Design review of a minibinder against malonyl CoA-acyl carrier protein transacylase

The target was bacterial malonyl CoA-acyl carrier protein transacylase.

Target sequence: MLAYLFPGQGSQVRGMGGDLFDEFPDHVALADDILGYSIKKLCLQDPDQQLNQTQYTQPALYVVNALSYFKQLKMDGPRPDFVCGHSLGEYNALLAAKVFDFGTGLKLVKMRGELMSRVRDGGMTAVLGLTITEIQNLLHQHGLHSIFIANYNTHTQIVISGPQKDLNHACSIFRENTSASCIPLKVSGAFHSPYMSEAQQQFSEFLEEFQFHVPAVPVIANLNASPYHPAVIRTNLSAQITHTVKWTSIIDYLLTHKGITLKEIGPGQVLSGLLASIKAARISRESIKSASV

Starting binder sequence: MSEEELEKLKKELRDEIRDFADYLYDYFNDDDDDDDDGDDVNILNQAITILEQFLIMAKSATLEEIKAIFKAFRGYDSELRKFLKGF

The two are predicted to dock like this:
């Protein structure tokens, strides 16, 4: 069995897409028309230093991921048995599952990026070396109710979101009470938290303008690490903005399928790195049973 | 004796990883938008996962493995610092 993994924000890099833009001129022309700017110029050159601003990052990754997938199909590449994507990348999984066409998906991602970019209060920080349970216990013990789990990236790489002052306070607590490390992310707001509730509400209204088809292949949702049910496509898309990206749970689900191959489709190797960490942690847990301690 | 050396090396490695994470925290918190050429975000996201992988490997390492992991980490630390300084 085969699963394709589509990367999200954090994987973008100047030069991404390469020759793909010349290979798919009709898709590029449609993208430029929807966006109102040259997607090729943004991705390859980024002359105005916009690629790391989420309202540009999200369409750019969507297009590059989509063209990468279409090239895979054009070269008679294997068809996936499962698809999933990290945050924005879930839209590429839905495209691959034929829930919507390329143009519709790009309109959704354009609006998603714009709405999320308007929420400027807060940030996100990666916490290394603690589990979700350990983080939640420390946050509860110290009354930090303003901090939320944004990403469950690996068993011990957890991204928290909230007001920047509170994130700094949480990190001080983690460093004083554990061996954890904290690394801030370069993002404009507290994504995947209740702080995005206005963006979620506005996006929910926008979603009513579109029709969605039954997934042609299982799409494993960030919201609950389960296949998309056709009846809740709009609900899942809007709720994803304010809820944890359960990436570890998705990968654990896929790895229950013996002999499954997981392949990252898109720029960079961020998801391949997370997969390696999840696999390494699973081996360590299995070895605990055989240890004579 | 070997067990004490192993736990000492594991602690030293975790302390050095924390120090490097603090360096990254300071570097990316003080970074101006004008200096951002798009690669910094990708490099930061890769570094986060690489540092976690060192922690995972160290947790179950033998004495010989921890020495190799420590050497690899110090190489990575040195190379990334040089890259971020722009040399």
């Amino acid at each position: 069995m085969l699963a394709y993994l589509f990367p999200g924000q954090g994987s973008q890099v100047r030069g991404m897409g390469g020759d793909l833009f010349d290979e798919f001129p009709d898709h590029v022309a449609l993208a430029d028309d929807i966006l109102g700017y040259s997607i090729k110029k943004l991705c390859l050159q980024d002359p105005d230093q916009q690629l790391n601003q989420t309202q540009y990052t999200q369409p750019a990754l969507y297009v590059v991921n989509a063209l990468s997938y279409f090239k895979q199909l054009k070269m008679d590449g294997p068809r996936p048995d499962f698809v999933c994507g990290h945050s924005l990348g879930e839209y590429n999984a839905l495209l691959a599952a034929k829930v919507f066409d390329f143009g519709t998906g790009l309109k959704l991602v354009k609006m998603r990026g714009e709405l999320m970019s308007r929420v400027r209060d807060g940030g996100m920080t990666a916490v290394l070396g603690l589990t979700i349970t350990e983080i939640q216990n420390l946050l509860h013990q110290h009354g930090l109710h303003s901090i939320f789990i944004a990403n469950y990236n690996t068993h011990t790489q957890i991204v928290i979101s909230g007001p920047q002052k509170d994130l700094n306070h949480a990190c001080s607590i983690f460093r004083e009470n554990t061996s954890a490390s904290c690394i801030p992310l370069k993002v404009s707001g507290a994504f995947h938290s209740p702080y995005m509730s206005e963006a979620q509400q506005q996006f929910s209204e926008f979603l009513e303008e579109f029709q969605f088809h039954v997934p042609a292949v299982p799409v494993i949702a960030n919201l609950n690490a389960s296949p998309y049910h056709p009846a809740v496509i709009r609900t899942n898309l809007s709720a994803q903005i304010t809820h944890t990206v359960k990436w570890t749970s998705i990968i654990d689900y896929l790895l229950t399928h013996k002999g499954i191959t997981l392949k990252e489709i898109g720029p960079g190797q961020v998801l391949s790195g997370l997969l390696a960490s999840i696999k390494a942690a699973r081996i360590s847990r299995e070895s605990i049973k055989s240890a004579s301690v | 004796m070997s067990e004490e050396e192993l736990e000492k090396l594991k602690k030293e490695l975790r302390d050095e990883i924390r120090d490097f994470a603090d360096y990254l925290y300071d570097y990316f918190n003080d970074d101006d938008d004008d200096d951002d050429d798009g690669d910094d975000v990708n490099i930061l996201n890769q570094a986060i996962t690489i540092l976690e992988q060192f922690l995972i490997m160290a947790k179950s390492a033998t004495l010989e493995e921890i020495k190799a992991i420590f050497k690899a980490f110090r190489g990575y630390d040195s190379e990334l610092r040089k890259f971020l300084k722009g040399f």

All structures were computed, so every effect on binding is a prediction rather than a measurement.

In the first step, Gly38→Pro rendered the binder more potent in predicted binding than the starting design. This loop position had grazed target Gln12 and Asn52, and the proline only brushed target Arg14, Asp46 and Asn52. Elsewhere, binder Phe28 gained a backbone hydrogen bond to target Lys186, while bonds to target Ser11 and Ser277 were lost. Proline may have helped by stiffening the loop. This design became the template, the best so far and the base for further mutations.

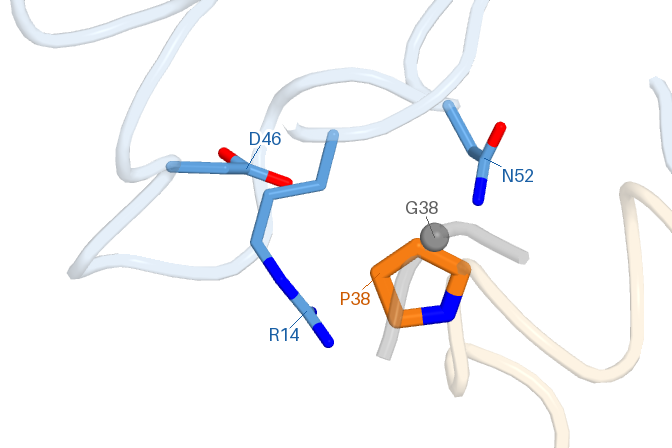
Gly38→Pro beside target Arg14, Asp46 and Asn52, with the old residue gray, the new one orange and target residues blue. Each close-up shows one of several predicted models, with close polar atoms joined by dashes; a bond that most other predictions lack is treated as absent in the text.

Thr49→Asn, in the second helix, yielded a binder predicted to grip about as firmly as the template. Asparagine kept the hydrogen bond to target Gln157, added one to the backbone of target Val270 and reached Leu274 nearby. Lost contacts with target Cys182 and Gly10 may have offset those gains. The template stayed as it was.

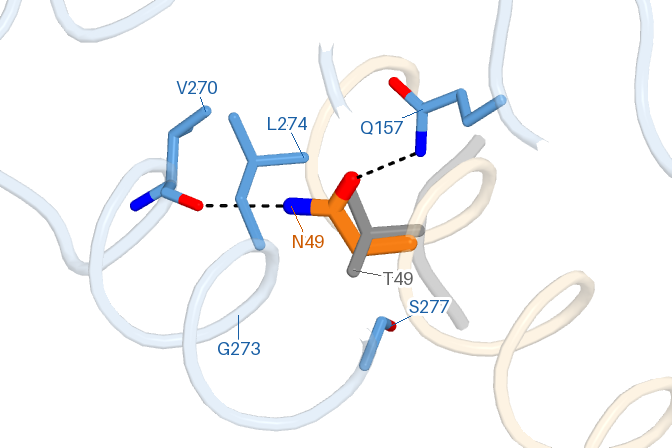
Thr49→Asn among target Gln157, Val270, Gly273 and Leu274.

Asp35→Asn was flagged as making little difference to predicted affinity. Neither side chain made steady contact with the target from this loop position, and the mutation was not kept.

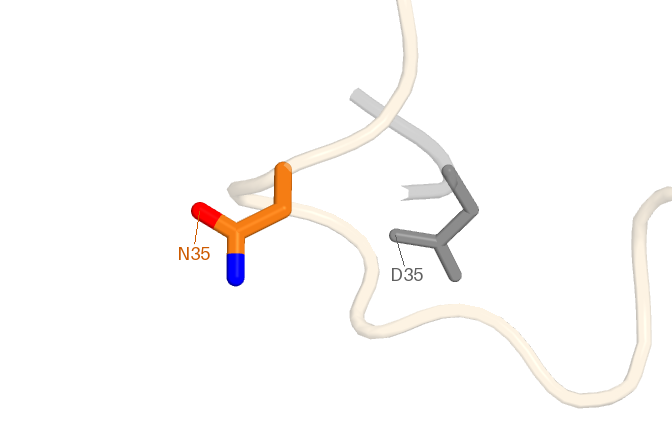
Asp35→Asn, with the old binder laid onto the new pose and no target residue close enough to draw.

With Tyr25→Thr and Ile56→Val, modelled binding improved over the template. In the first helix, tyrosine had hydrogen-bonded to target Asn168 and lain along target Cys182, Ile183 and Pro184; threonine kept only the proline contact. In the second helix, valine stayed against target Ala280 and traded Ser277 for Ala281. Smaller side chains may have let the helices settle more comfortably, but neither mutation was tested alone. Both entered the template.

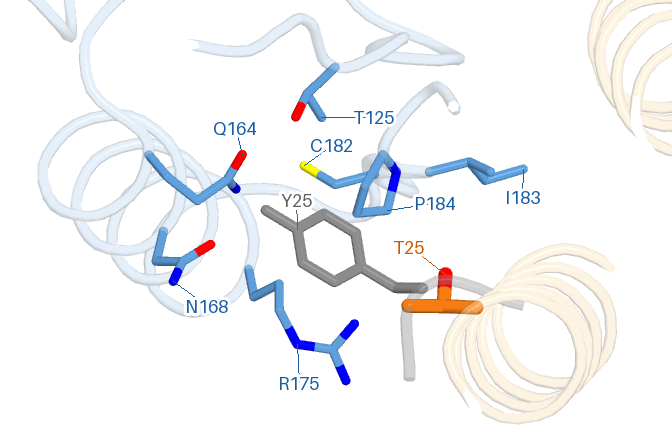
Tyr25→Thr near target Asn168, Cys182, Ile183 and Pro184.

Thr49→Asn, Glu52→Asn and Gln53→His together made the binder more potent in the prediction. Binder Asn49 again hydrogen-bonded to target Gln157 and the Val270 backbone. Binder Asn52 kept glutamate's bonds to target Thr154 and Thr156 and added one to the Thr156 backbone, but lost the bond to Ser277. Binder His53 bonded to that serine and rested against target Ala276, giving up glutamine's bond to the target Gly273 backbone. Short neutral amides plausibly suited this polar patch, though the gain belonged to the group, and Asn49 alone had earlier changed little. All three were carried forward.

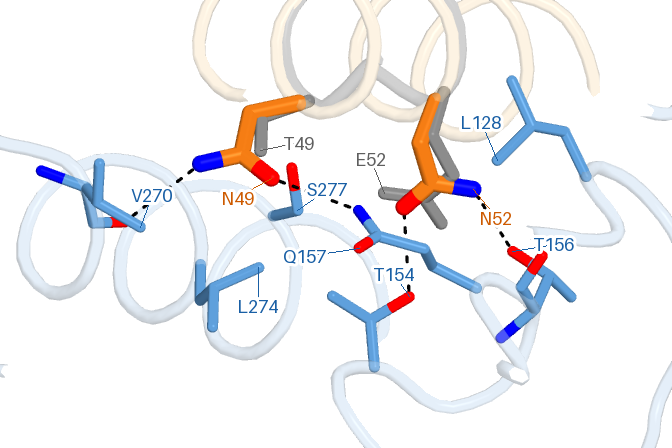
Glu52→Asn and Thr49→Asn facing target Thr154, Thr156, Gln157 and Val270.

Glu7→Gln, Asn52→Phe and Lys59→Arg yielded a binder expected to grip far less firmly than the template. Binder position 7 had no steady contact either way, and the arginine only skimmed target Thr156 and Ala281. Phenylalanine extended to target Leu128 and Ser277 but could not supply the hydrogen bonds to target Thr154 and Thr156. Covering those hydroxyls with a nonpolar ring was the likeliest cost, although it was not isolated. None was kept.

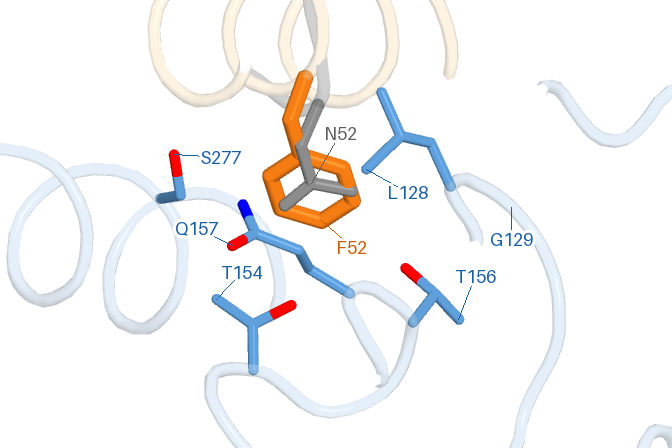
Asn52→Phe among target Leu128, Thr154, Thr156, Gln157 and Ser277.

Arg18→Leu, Phe28→Pro and Asp39→Glu were flagged for a large predicted loss of affinity. In the template, binder Arg18 bonded to the target backbone at Arg175 and from Thr178 to Ala180, binder Phe28 held target Lys186, and binder Asp39 formed a salt bridge with target Arg14. The variant could not be placed reliably, so its contacts were unknown. Leucine's inability to make arginine's bonds, or proline's tendency to disrupt a helix, could have been responsible. The template stood.

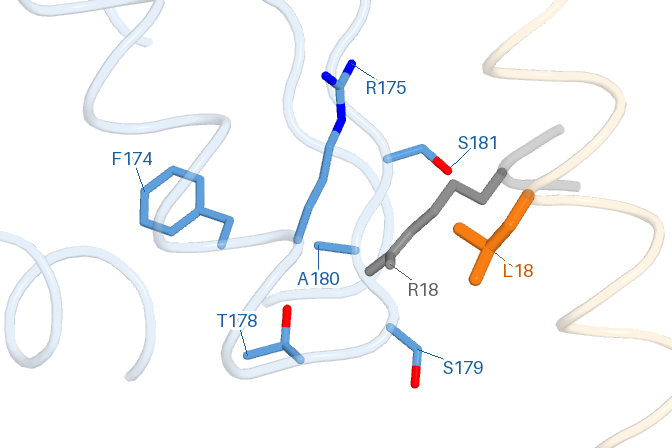
Arg18→Leu near target Arg175, Thr178, Ser179 and Ala180.

With Asp39→Asn, computed binding held steady against the template. Early in the second helix, asparagine kept the hydrogen bond to the backbone of target Arg14 but lost the salt bridge and the contact with target Val13. The charge pair therefore seemed dispensable, though aspartate remained in the template.

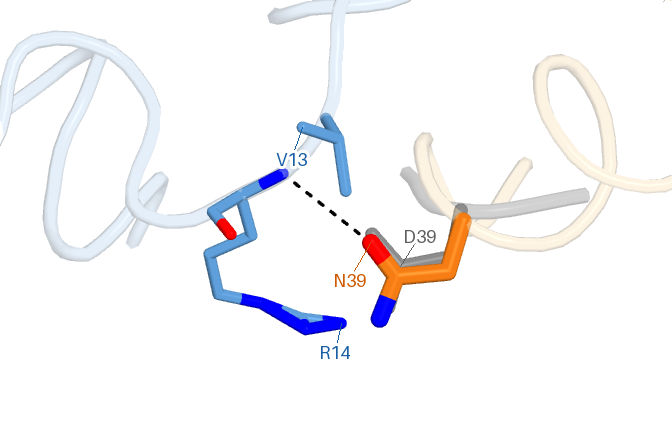
Asp39→Asn beside target Val13 and Arg14.

Arg18→Gln and His53→Gln rendered the binder less potent in modelled binding. Of arginine's bonds to the target backbone, binder Gln18 retained only that to Ala180. Binder Gln53 exchanged target Ala276 and Ser277 for a bond to the Gly273 backbone. The shorter reach at position 18 was a plausible cause, but losing histidine could also have contributed. Both mutations were dropped.

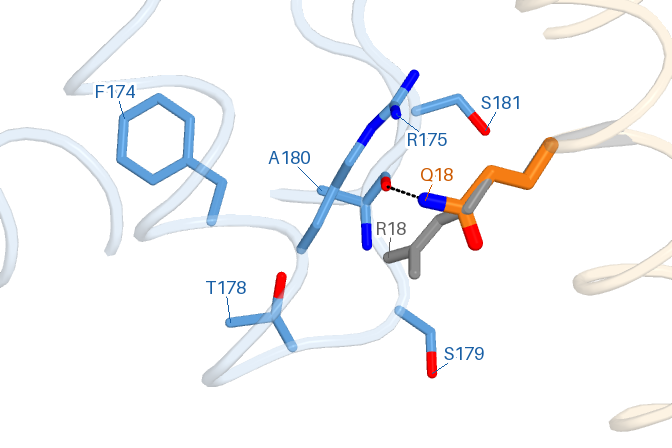
Arg18→Gln near target Arg175, Thr178, Ser179 and Ala180.

Ala21→Leu, Val41→Asn and Asn49→Glu gave a binder with a much weaker predicted grip than the template. Binder Ala21 had sat against target Ile183, binder Val41 against target Asn52 and Lys186, and binder Asn49 between target Gln157 and Val270. No dependable arrangement of the new complex emerged. Crowding by leucine, lost nonpolar contact and an ill-placed charge were all possible explanations, and the set was discarded.

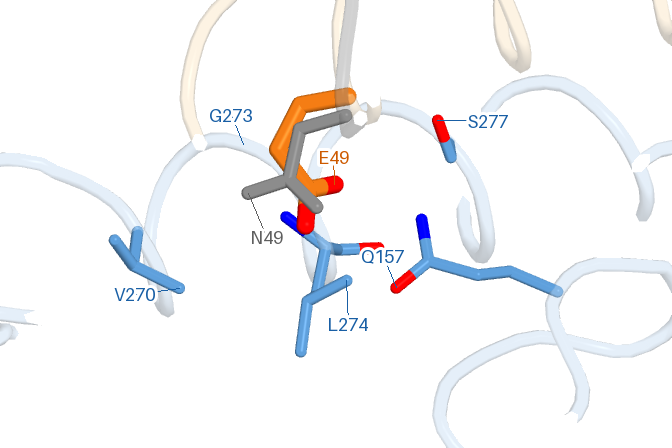
Asn49→Glu near target Gln157, Val270, Gly273 and Leu274.

Asn49→Asp was flagged for a loss of predicted affinity. The hydrogen bonds to target Gln157 and Val270 disappeared, leaving only glancing contacts. Aspartate matched asparagine in size but could not donate a bond to a backbone carbonyl. Since threonine had also served here, the site appeared to prefer a neutral hydrogen-bond donor. Asparagine stayed.

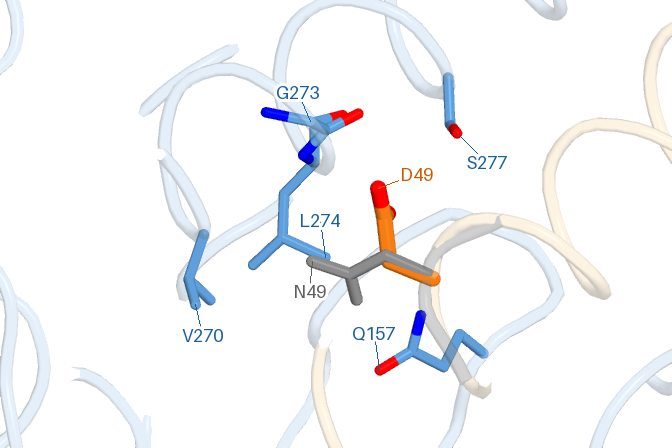
Asn49→Asp among target Gln157, Val270, Leu274 and Ser277.

With Asn29→Phe and Lys59→Glu, predicted binding stayed level with the template. Where asparagine had only brushed target Pro184 from the first helix, phenylalanine lay along target Pro184, Leu185 and Lys186. Glutamate bonded to target His155, where lysine had had no steady partner. The contacts did not explain why these additions brought no gain, and neither was adopted.

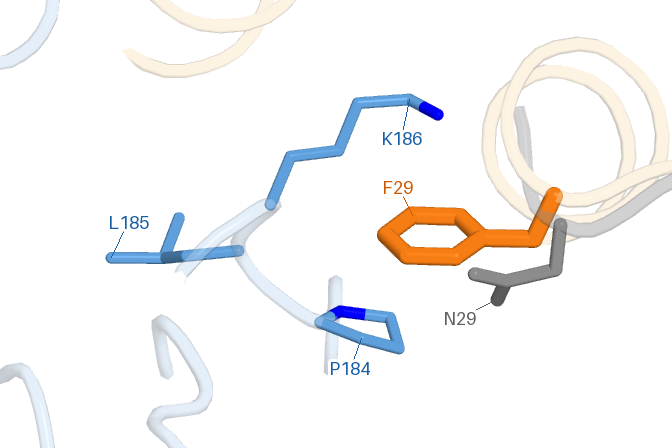
Asn29→Phe beside target Pro184, Leu185 and Lys186.

Asn52→Lys rendered the binder far less potent in predicted binding. The asparagine had bonded to target Thr154 and Thr156, whereas the variant found no trustworthy placement on the target. Because glutamate had been accommodated here, lysine's positive charge, its greater length or both probably conflicted with the site. The template was retained.

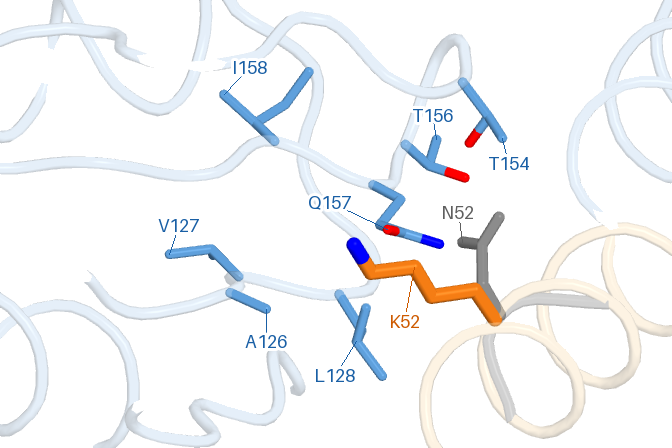
Asn52→Lys laid onto the earlier design's pose, among target Leu128, Thr154, Thr156 and Gln157.

Phe70→Leu yielded a binder expected to hold the target about as firmly as the template did. Neither residue at this third-helix position touched the target consistently, and the mutation was left out.

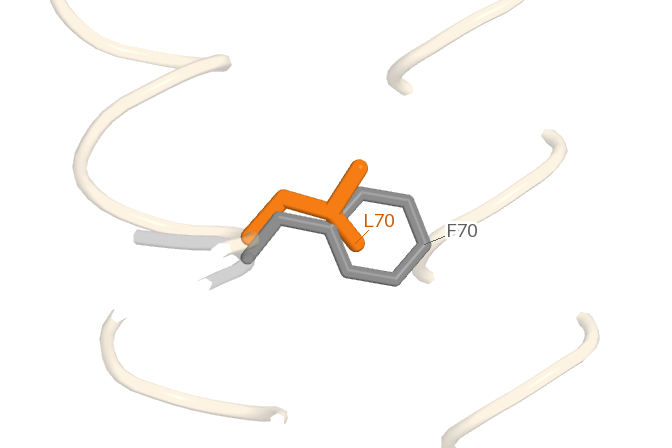
Phe70→Leu, with no target residue close enough to draw.

The best design overall was the template from the fifth step, carrying Tyr25→Thr, Gly38→Pro, Thr49→Asn, Glu52→Asn, Gln53→His and Ile56→Val. It was predicted to bind far better than the start, with a confidently modelled interface.

Final binder sequence: MSEEELEKLKKELRDEIRDFADYLTDYFNDDDDDDDDPDDVNILNQAINILNHFLVMAKSATLEEIKAIFKAFRGYDSELRKFLKGF

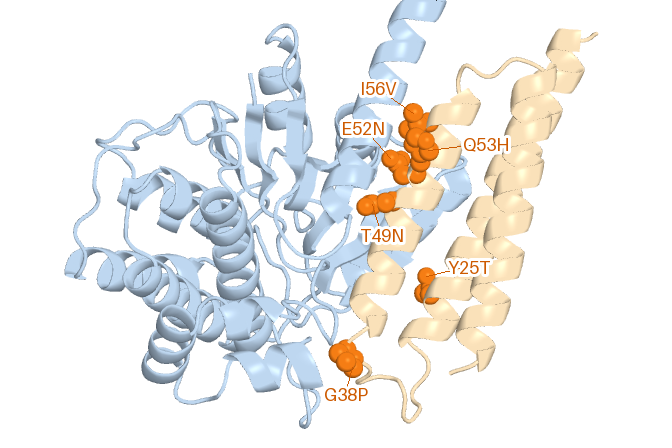
The whole final complex, with the target pale blue, the binder pale orange and side chains that differ from the start as orange spheres.

The predictions favored compact, neutral hydrogen-bonding side chains along the binder's second helix: Asn52 for target Thr154 and Thr156, and Asn49 for target Gln157 and Val270, accompanied by His53 at target Ser277. Nonpolar contacts flanked them, with binder Ala21 and the unvaried Ile48 against target Ile183, and binder Val56 against target Ala280 and Ala281. They also favored proline at loop position 38 and the smaller Thr25 and Val56 as a pair. Binder Arg18, reaching the target backbone from Arg175 to Ala180, appeared worth keeping, although it was never changed alone.

The clearest things to avoid were lysine at binder position 52 and aspartate at 49. Phenylalanine at 52, glutamate at 49, proline at 28 and replacements at 18, 21 and 41 were suspect only as members of unfavorable combinations. The predictions offered little reward for the salt bridge at 39, extra contacts at 29 and 59, or mutations at 35 and 70, which lacked steady contact with the target.